The target is an NADPH-dependent FMN reductase-like domain-containing protein from Eubacteriales; enzymes of this family use NADPH to reduce a flavin. The binder is a nanobody, a single antibody domain of 116 residues, numbered here sequentially along the chain rather than by an antibody scheme. Every structure below is predicted, and every change in binding is a computer model's estimate from such structures, not a measurement.

Target sequence: MSHKILIINGSPRRNGNTSIAVHWVQEGANSKGATVDILNLTSMKNVGNGCIGCRRCQNSDEYRCFINDDISQAVYAMTDYDVIVFAMPLYFGTVPAQMKSFMDRMYSHIKINNGHMANPKFENKAFVIIATTGAENSNGLPLLEEYMKDFALEFKTRLYSFVIPSCNADRNVLLEKIDVREQAEYFGEKLANI

Starting design: EVQLVESGGGLVQAGGSLRLFCAASGFTFSDYNMAWLRQAPGKRREWVALIETGGEIDYADSVKDRFTISRDNAKNTVSLQMNSLKPEDTAIYFCARLRNYTITLWGQGTQVTVSS

Modelled complex:
């Protein structure tokens, strides 16, 4: 049975290098029978508003954010997927503001008064990083990977990453990288069956 | 200093076998996933096989059951045993080092030619 994959595209630019890589990953995953839904954060109203600390999710038995907006709906529905991809360019070596805002709202899947128990629907799911960076080498971006490792541990998910270095936002340099498309398509194939 | 060097390529008849080797140097080999890719003339480079640090292995559908990837962390080598070779397997074969699923280093490649 092939996976259902959600790609959260946190690029501020819908047609930039990150979005190109996302579509190549989608093609790879689709070629192995996976279904891929792409959520573009720039299409969502109020994407810059993270968690406001209201604790309404903590006073409920449900795993949902009670702010009435597109982010709450998407965060609630993310448990319908087997693989959840956080795709974004890196700003200052970490996720951009829109992505962090979305991730903050995932706190609605944690019950802090019950031993920080995460929504059990995340068990056996995979979290995935797809990152583009302007840095000439990735070195694997160890600080981001450690941050995301801790994030994944909160939800008891597996963590995978695919990092594309030397991506200048002012240039469409991804199309000039001789093997990047093949790497992205292969990564998509892997996501279809992890 | 940090490098991957492939060897073992050559000319072989269809149905034959060939074993490729990749020698790694200048880094902690056991920390990295390793892969073989190939590029036929005029075609894009394609994945052939992957072996992870924990021993998990994945093959492209076109080579499954004919090719076997293995690694020797003591000798810093990865190898590819290729059996039942077909003319379609003709390509330059590249060894690659991965951090997670990101390729961070390429070898120079070794030519494999399968005659019909």
């Amino acid at each position: 049975m092939s996976h259902k994959i959600l790609i959260i595209n946190g690029s501020p630019r819908r047609n930039g290098n990150t979005s190109i890589a996302v579509h190549w990953v989608q093609e790879g995953a689709n070629s192995k029978g996976a279904t891929v839904d792409i959520l573009n954060l720039t299409s969502m109203k109020n994407v810059g508003n993270g968690c406001i600390g209201c604790r309404r999710c903590q006073n409920s038995d449900e795993y949902r954010c009670f702010i009435n907006d597109d982010i709450s709906q998407a965060v609630y529905a993310m448990t319908d997927y087997d693989v959840i991809v956080f795709a974004m360019p890196l700003y200052f070596g970490t996720v951009p503001a829109q992505m962090k805002s979305f991730m903050d709202r995932m706190y609605s899947h944690i019950k802090i008064n019950n031993g920080h128990m995460a929504n059990p629907k995340f068990e056996n799911k995979a979290f995935v990083i797809i990152a583009t960076t302007g840095a000439e080498n990735s070195n694997g971006l160890p600080l981001l990977e450690e941050y995301m490792k801790d994030f994944a541990l909160e939800f008891k998910t597996r963590l995978y990453s695919f990092v594309i270095p030397s991506c200048n936002a002012d240039r469409n340099v991804l199309l000039e990288k001789i093997d990047v498309r093949e790497q992205a398509e292969y990564f998509g194939e892997k996501l279809a069956n992890i | 200093e940090v490098q991957l060097v492939e060897s073992g390529g050559g000319l072989v008849q269809a149905g034959g076998s060939l074993r490729l080797f990749c020698a790694a140097s200048g880094f902690t080999f056991s920390d990295y996933n390793m892969a073989w890719l190939r590029q036929a003339p005029g075609k894009r480079r394609e994945w052939v096989a992957l072996i992870e640090t924990g021993g998990e292995i994945d093959y492209a559908d076109s080579v499954k059951d004919r090719f076997t990837i293995s690694r020797d962390n003591a000798k810093n080598t990865v190898s590819l045993q290729m059996n039942s070779l077909k003319p379609e397997d003709t390509a330059i074969y590249f060894c690659a080092r991965l951090r997670n699923y990101t390729i961070t280093l390429w070898g120079q490649g070794t030519q494999v030619t399968v005659s019909s």

Two of the nanobody's variable loops matter here: CDR2, around positions 50 to 59, and CDR3, around 99 to 103. The model cannot place the starting design on the target with confidence, so the contacts of its individual residues are unknown.

### Design 1: position 102

The replacement is T102N, in CDR3. It exchanges a small, branched hydroxyl side chain for a slightly longer amide. What Thr102 touches is unknown, because the starting pose is uncertain.

Binding affinity following T102N is predicted to turn out lower. The new complex has no trustworthy pose either, so the contacts offer no explanation. The starting design remains the working design.

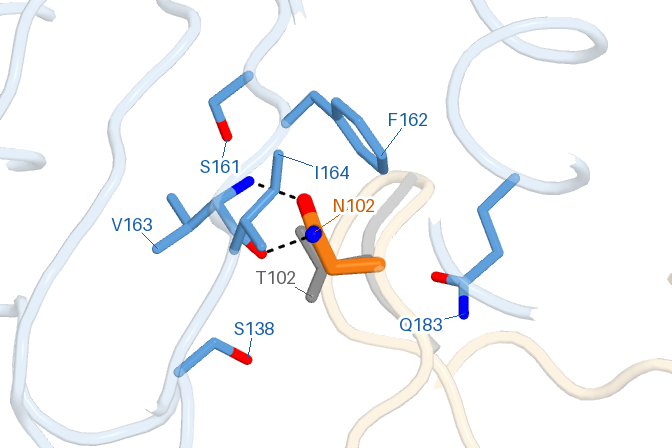
T102N in close-up, with the old side chain gray, the new one orange and the target's residues, including Phe162, Val163 and Gln183, blue. Here and below, any dashes link polar atoms that lie close in one sampled model; a bond that most other predictions lack is treated as absent in the text.

### Design 2: position 101

Y101Q, also in CDR3, swaps a large aromatic side chain for a flexible polar one. The contacts of Tyr101 are likewise unknown.

It seems that Y101Q, when placed in the working design, is unfavorable to predicted binding. Gln101 has no reliable placement, and no cause can be read from the structure. The replacement is dropped.

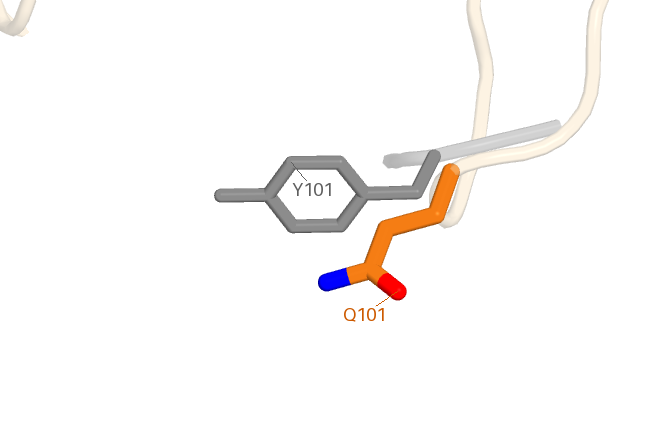
Y101Q, with the old binder laid onto the new pose; no target residue lies close enough to be drawn.

### Design 3: positions 56, 101 and 103

Three replacements arrive together: E56R in CDR2, and Y101M and I103F in CDR3. The starting pose gives no dependable contacts for any of the old residues.

The binder with E56R, Y101M and I103F should, by the model's estimate, bind the target more avidly than the working design. A confident interface now appears. Met101 packs against the target's Tyr160, Phe187 and Lys190, and its backbone hydrogen-bonds with that of Ser161. Phe103 rests on Gln183. Arg56 lies against Ile194 but also close to Arg158, a like charge. The two new hydrophobic side chains in CDR3 probably help, though the three effects cannot be separated. All three replacements are carried forward.

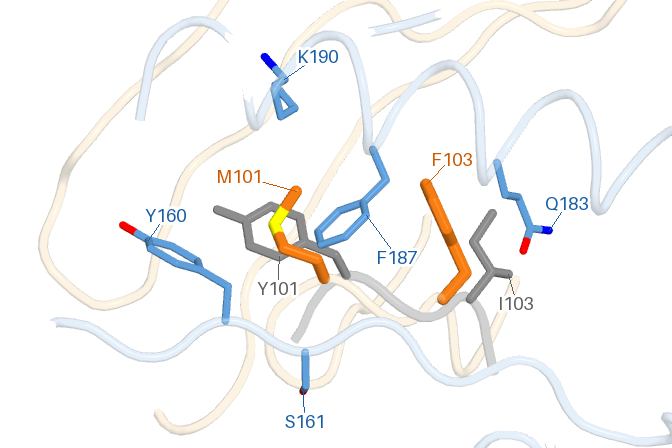
Y101M and I103F beside the target's Tyr160, Ser161, Gln183, Phe187 and Lys190.

### Design 4: position 58

D58S is in CDR2, where Asp58 forms a salt bridge with the target's Lys190.

For D58S, the model expects binding to rise. Ser58 keeps a hydrogen bond to Lys190 in place of the salt bridge. Elsewhere, the binder's framework residue Arg44 leaves the like-charged Arg181, packs on Tyr186 and forms a salt bridge with Glu189, while Trp47 hydrogen-bonds to the backbone of Tyr186. Arg56 loses its packing on Ile194, and Asn100 its hydrogen bond to the backbone of Leu159. The new framework contacts may outweigh the lost charge pair. Ser58 joins the working design.

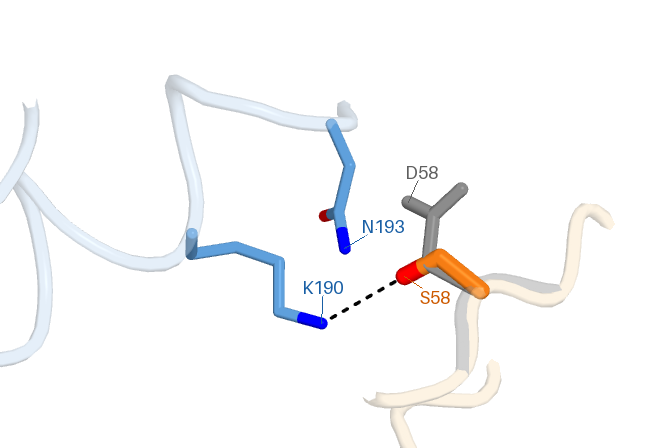
D58S near the target's Lys190 and Asn193, with the old binder laid onto the new pose.

### Design 5: position 56

R56Y returns to CDR2. Arg56 packs on the target's Arg158 despite their matching positive charges.

Predicted affinity following R56Y turns out lower. Tyr56 still packs on Arg158 and adds a hydrogen bond to it, with no like charge nearby. On paper that looks like a gain, so the listed contacts do not explain the result. Arg56 stays.

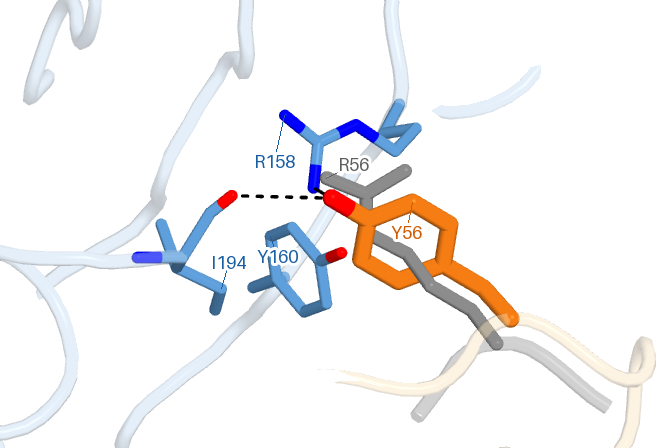
R56Y beside the target's Arg158, Tyr160 and Ile194.

### Design 6: positions 56, 58 and 102

R56Q, S58I and T102D are made together. Arg56 packs on the target's Arg158, Ser58 hydrogen-bonds to Lys190, and the side chain of Thr102 hydrogen-bonds to the backbone of Val163.

It seems that this trio, when placed in the working design, is strongly unfavorable to predicted binding. None of the three new residues has a dependable position. Ile58 cannot hydrogen-bond to Lys190 through its side chain, which may contribute, but the loss cannot be assigned to any one replacement. All three are set aside.

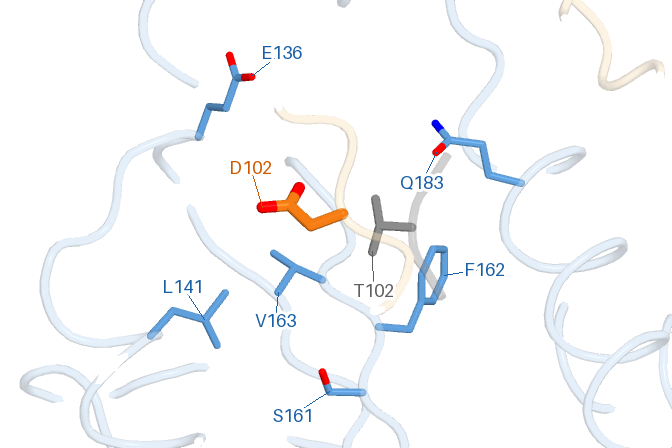
T102D near the target's Ser161, Phe162, Val163 and Gln183.

### Design 7: position 101

M101Y tests CDR3 position 101 alone. Met101 packs on the target's Tyr160, Phe187 and Lys190, and pairs backbone to backbone with Ser161.

The binder with M101Y should bind the target far less avidly than the working design, according to the model. The confident pose is gone. Tyrosine is bulkier and more rigid than methionine, and perhaps fits this crowded spot poorly. Met101 is kept.

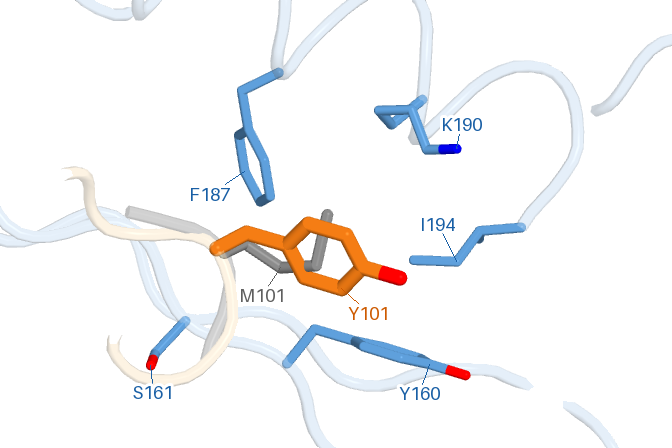
M101Y beside the target's Tyr160, Ser161, Phe187, Lys190 and Ile194.

### Design 8: positions 56, 59 and 103

R56L and Y59H in CDR2 are combined with F103L in CDR3. Arg56 packs on the target's Arg158, the backbone of Tyr59 hydrogen-bonds to Asn193, and Phe103 packs on Gln183 and Tyr186.

For R56L, Y59H and F103L together, the model expects binding to fall steeply. No reliable interface remains. Leucine lacks the flat ring that Phe103 lays against Tyr186, a plausible part of the loss, but the three replacements are not tested apart. None is retained.

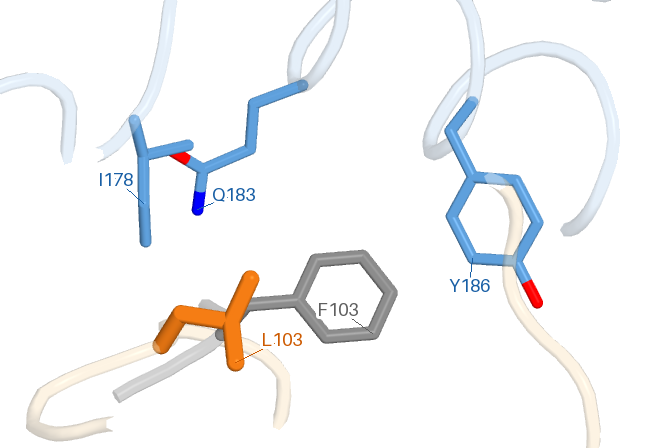
F103L near the target's Ile178, Gln183 and Tyr186.

### Design 9: position 102

T102P acts on CDR3 alone. The side chain of Thr102 hydrogen-bonds to the backbone of the target's Val163.

Binding affinity following T102P is predicted to be much lower. Pro102 has no dependable pose. Its side chain cannot form hydrogen bonds, and its ring restricts the backbone, so either property may be at fault. Thr102 remains.

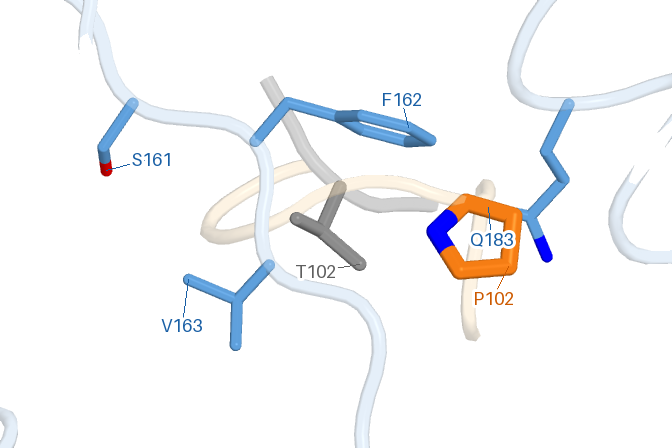
T102P laid onto the earlier design's pose, near the target's Ser161, Phe162, Val163 and Gln183.

### Design 10: position 50

L50F enlarges a CDR2 side chain. Leu50 packs on the target's Lys190.

It seems that L50F, when placed in the working design, is favorable to predicted binding. Phe50 also packs on Lys190, while in CDR3 Asn100 gains a hydrogen bond to Ser161 and Met101 packs on that same residue. The larger aromatic surface probably covers Lys190 better. Phe50 is carried forward.

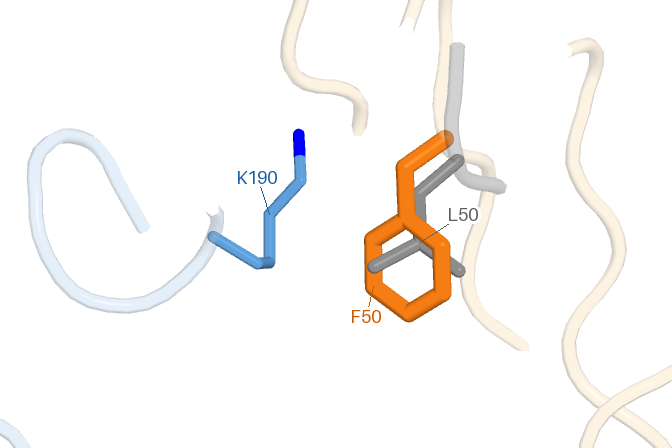
L50F against the target's Lys190.

### Design 11: position 100

N100F replaces a CDR3 amide with an aromatic ring. Asn100 packs on the target's Tyr160 and Ser161, and hydrogen-bonds to both the side chain and the backbone of Ser161.

The binder with N100F should bind the target far less avidly than the working design, in the model's estimate. Phe100 finds no reliable position. Its side chain cannot replace the hydrogen bonds to Ser161, which likely accounts for some of the loss. Asn100 stays.

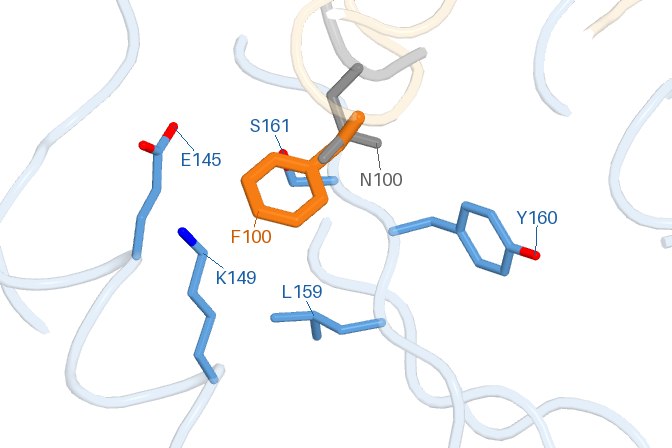
N100F near the target's Glu145, Lys149, Leu159, Tyr160 and Ser161.

### Design 12: position 59

Y59D exchanges a CDR2 aromatic for a small acid. Tyr59 contacts the target's Asn193 through a backbone hydrogen bond, not through its ring.

For Y59D, the model expects binding to rise. The backbone of Asp59 keeps the bond to Asn193, and Arg56 gains a hydrogen bond to the backbone of Ile194. The tyrosine ring apparently has little to lose here, but no contact shows what the aspartate side chain adds. Asp59 enters the working design.

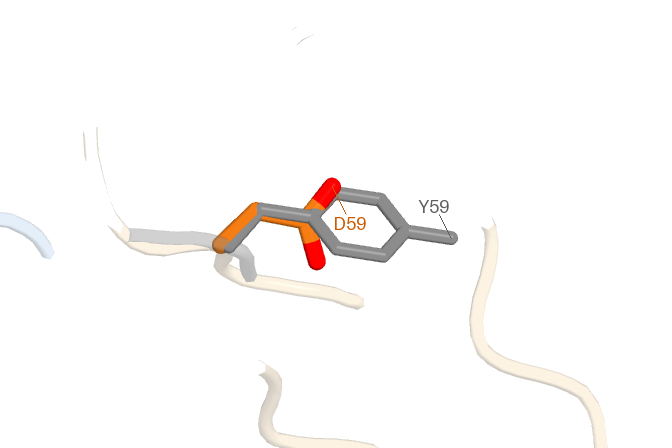
Y59D in CDR2; no target residue lies close enough to be drawn.

### Design 13: position 103

F103Y adds one hydroxyl group to a CDR3 ring. Phe103 packs on the target's Gln183 and Tyr186, and its backbone hydrogen-bonds to Gln183.

Predicted affinity following F103Y turns out much lower. Tyr103 has no trustworthy pose. The added polar group may be unwelcome where the plain ring packs. Phe103 is kept.

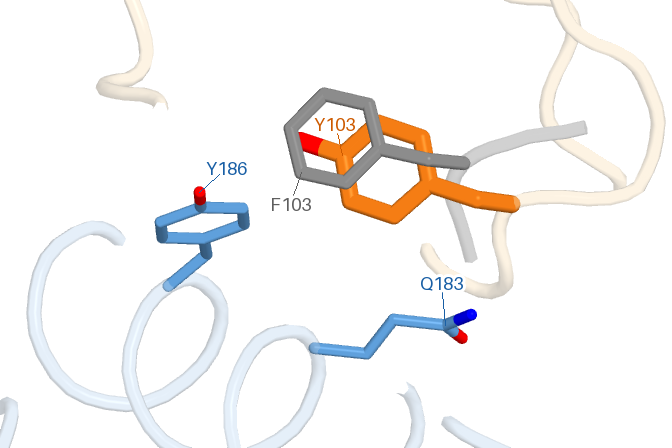
F103Y beside the target's Gln183 and Tyr186.

### Design 14: position 102

T102N, first made in the starting design, is now made in a much-changed binder. In the current pose Thr102 makes only marginal contact with the target's Phe162, Val163 and Gln183.

It seems that T102N, when placed in the working design, is favorable to predicted binding. Asn102 packs on Phe162 and Val163, and its side chain hydrogen-bonds to the backbone of Val163. Met101 also reaches Phe162, while Arg56 loses its bond to the backbone of Ile194. The longer amide probably engages the strand better now that the loop is confidently placed. Asn102 is carried forward.

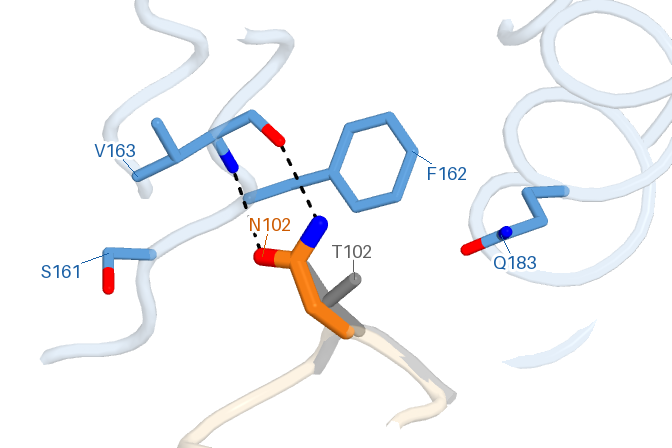
T102N beside the target's Ser161, Phe162, Val163 and Gln183.

### Design 15: position 52

E52L removes a charge from CDR2. Glu52 packs on the target's Tyr160 and hydrogen-bonds to it.

The binder with E52L should bind the target far less avidly than the working design, the model predicts. Leu52 still packs on Tyr160, but the hydrogen bond is gone, and Phe50 no longer packs on Lys190. Leucine's inability to hydrogen-bond through its side chain is the likeliest reason. Glu52 stays.

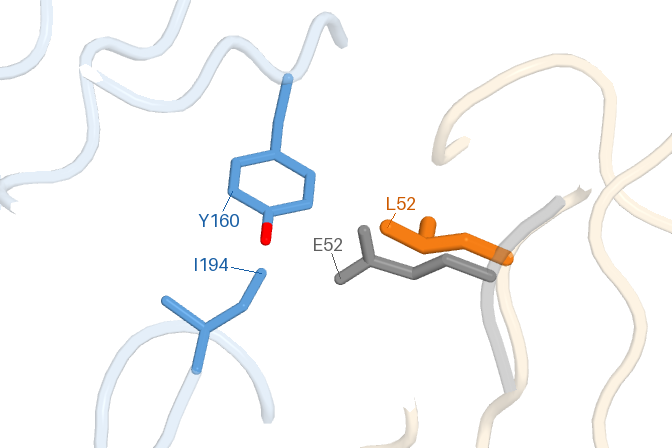
E52L near the target's Tyr160 and Ile194.

### The resulting binder

The best design overall is the one completed by T102N in its second setting. It carries L50F, E56R, D58S, Y59D, Y101M, T102N and I103F, and its predicted binding is far stronger than that of the starting design, with a confident interface.

Final design: EVQLVESGGGLVQAGGSLRLFCAASGFTFSDYNMAWLRQAPGKRREWVAFIETGGRISDADSVKDRFTISRDNAKNTVSLQMNSLKPEDTAIYFCARLRNMNFTLWGQGTQVTVSS

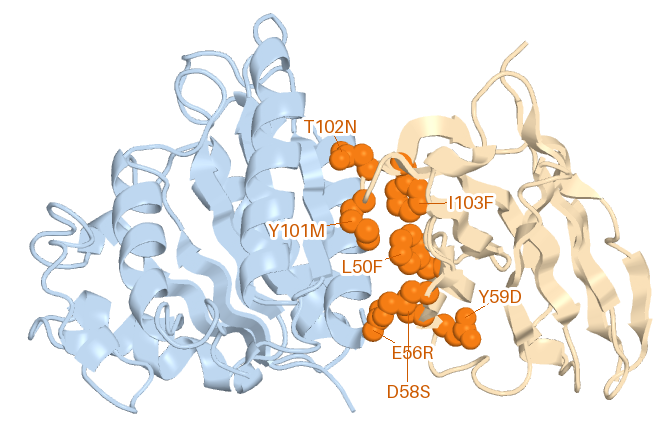
The whole final complex, target pale blue and binder pale orange, with the side chains that differ from the starting design as orange spheres.

### What this target wants from a binder

The modelled site joins a strand, Arg158 to Val163, to a helix bearing Tyr186, Phe187, Glu189 and Lys190. Against it, the predictions favor a CDR3 that alternates in character. Position 100 needs a hydrogen-bonding side chain such as asparagine for Ser161, not phenylalanine. Position 101 favors flexible, hydrophobic methionine over tyrosine. Position 102 suits asparagine once the loop is well placed, and proline should be avoided. Position 103 wants the plain ring of phenylalanine; even tyrosine is predicted to be costly, and leucine fared badly only in company.

In CDR2, the predictions favor phenylalanine at 50 to cover Lys190, glutamate at 52 to hydrogen-bond with Tyr160, and serine rather than aspartate at 58. Aspartate is preferred to tyrosine at 59, and arginine to tyrosine at 56, though the contacts explain neither preference well. Framework residues Arg44 and Trp47 hold the helix, and Arg99 pairs with Glu145; none of these three was varied, so their importance is inferred from contacts alone.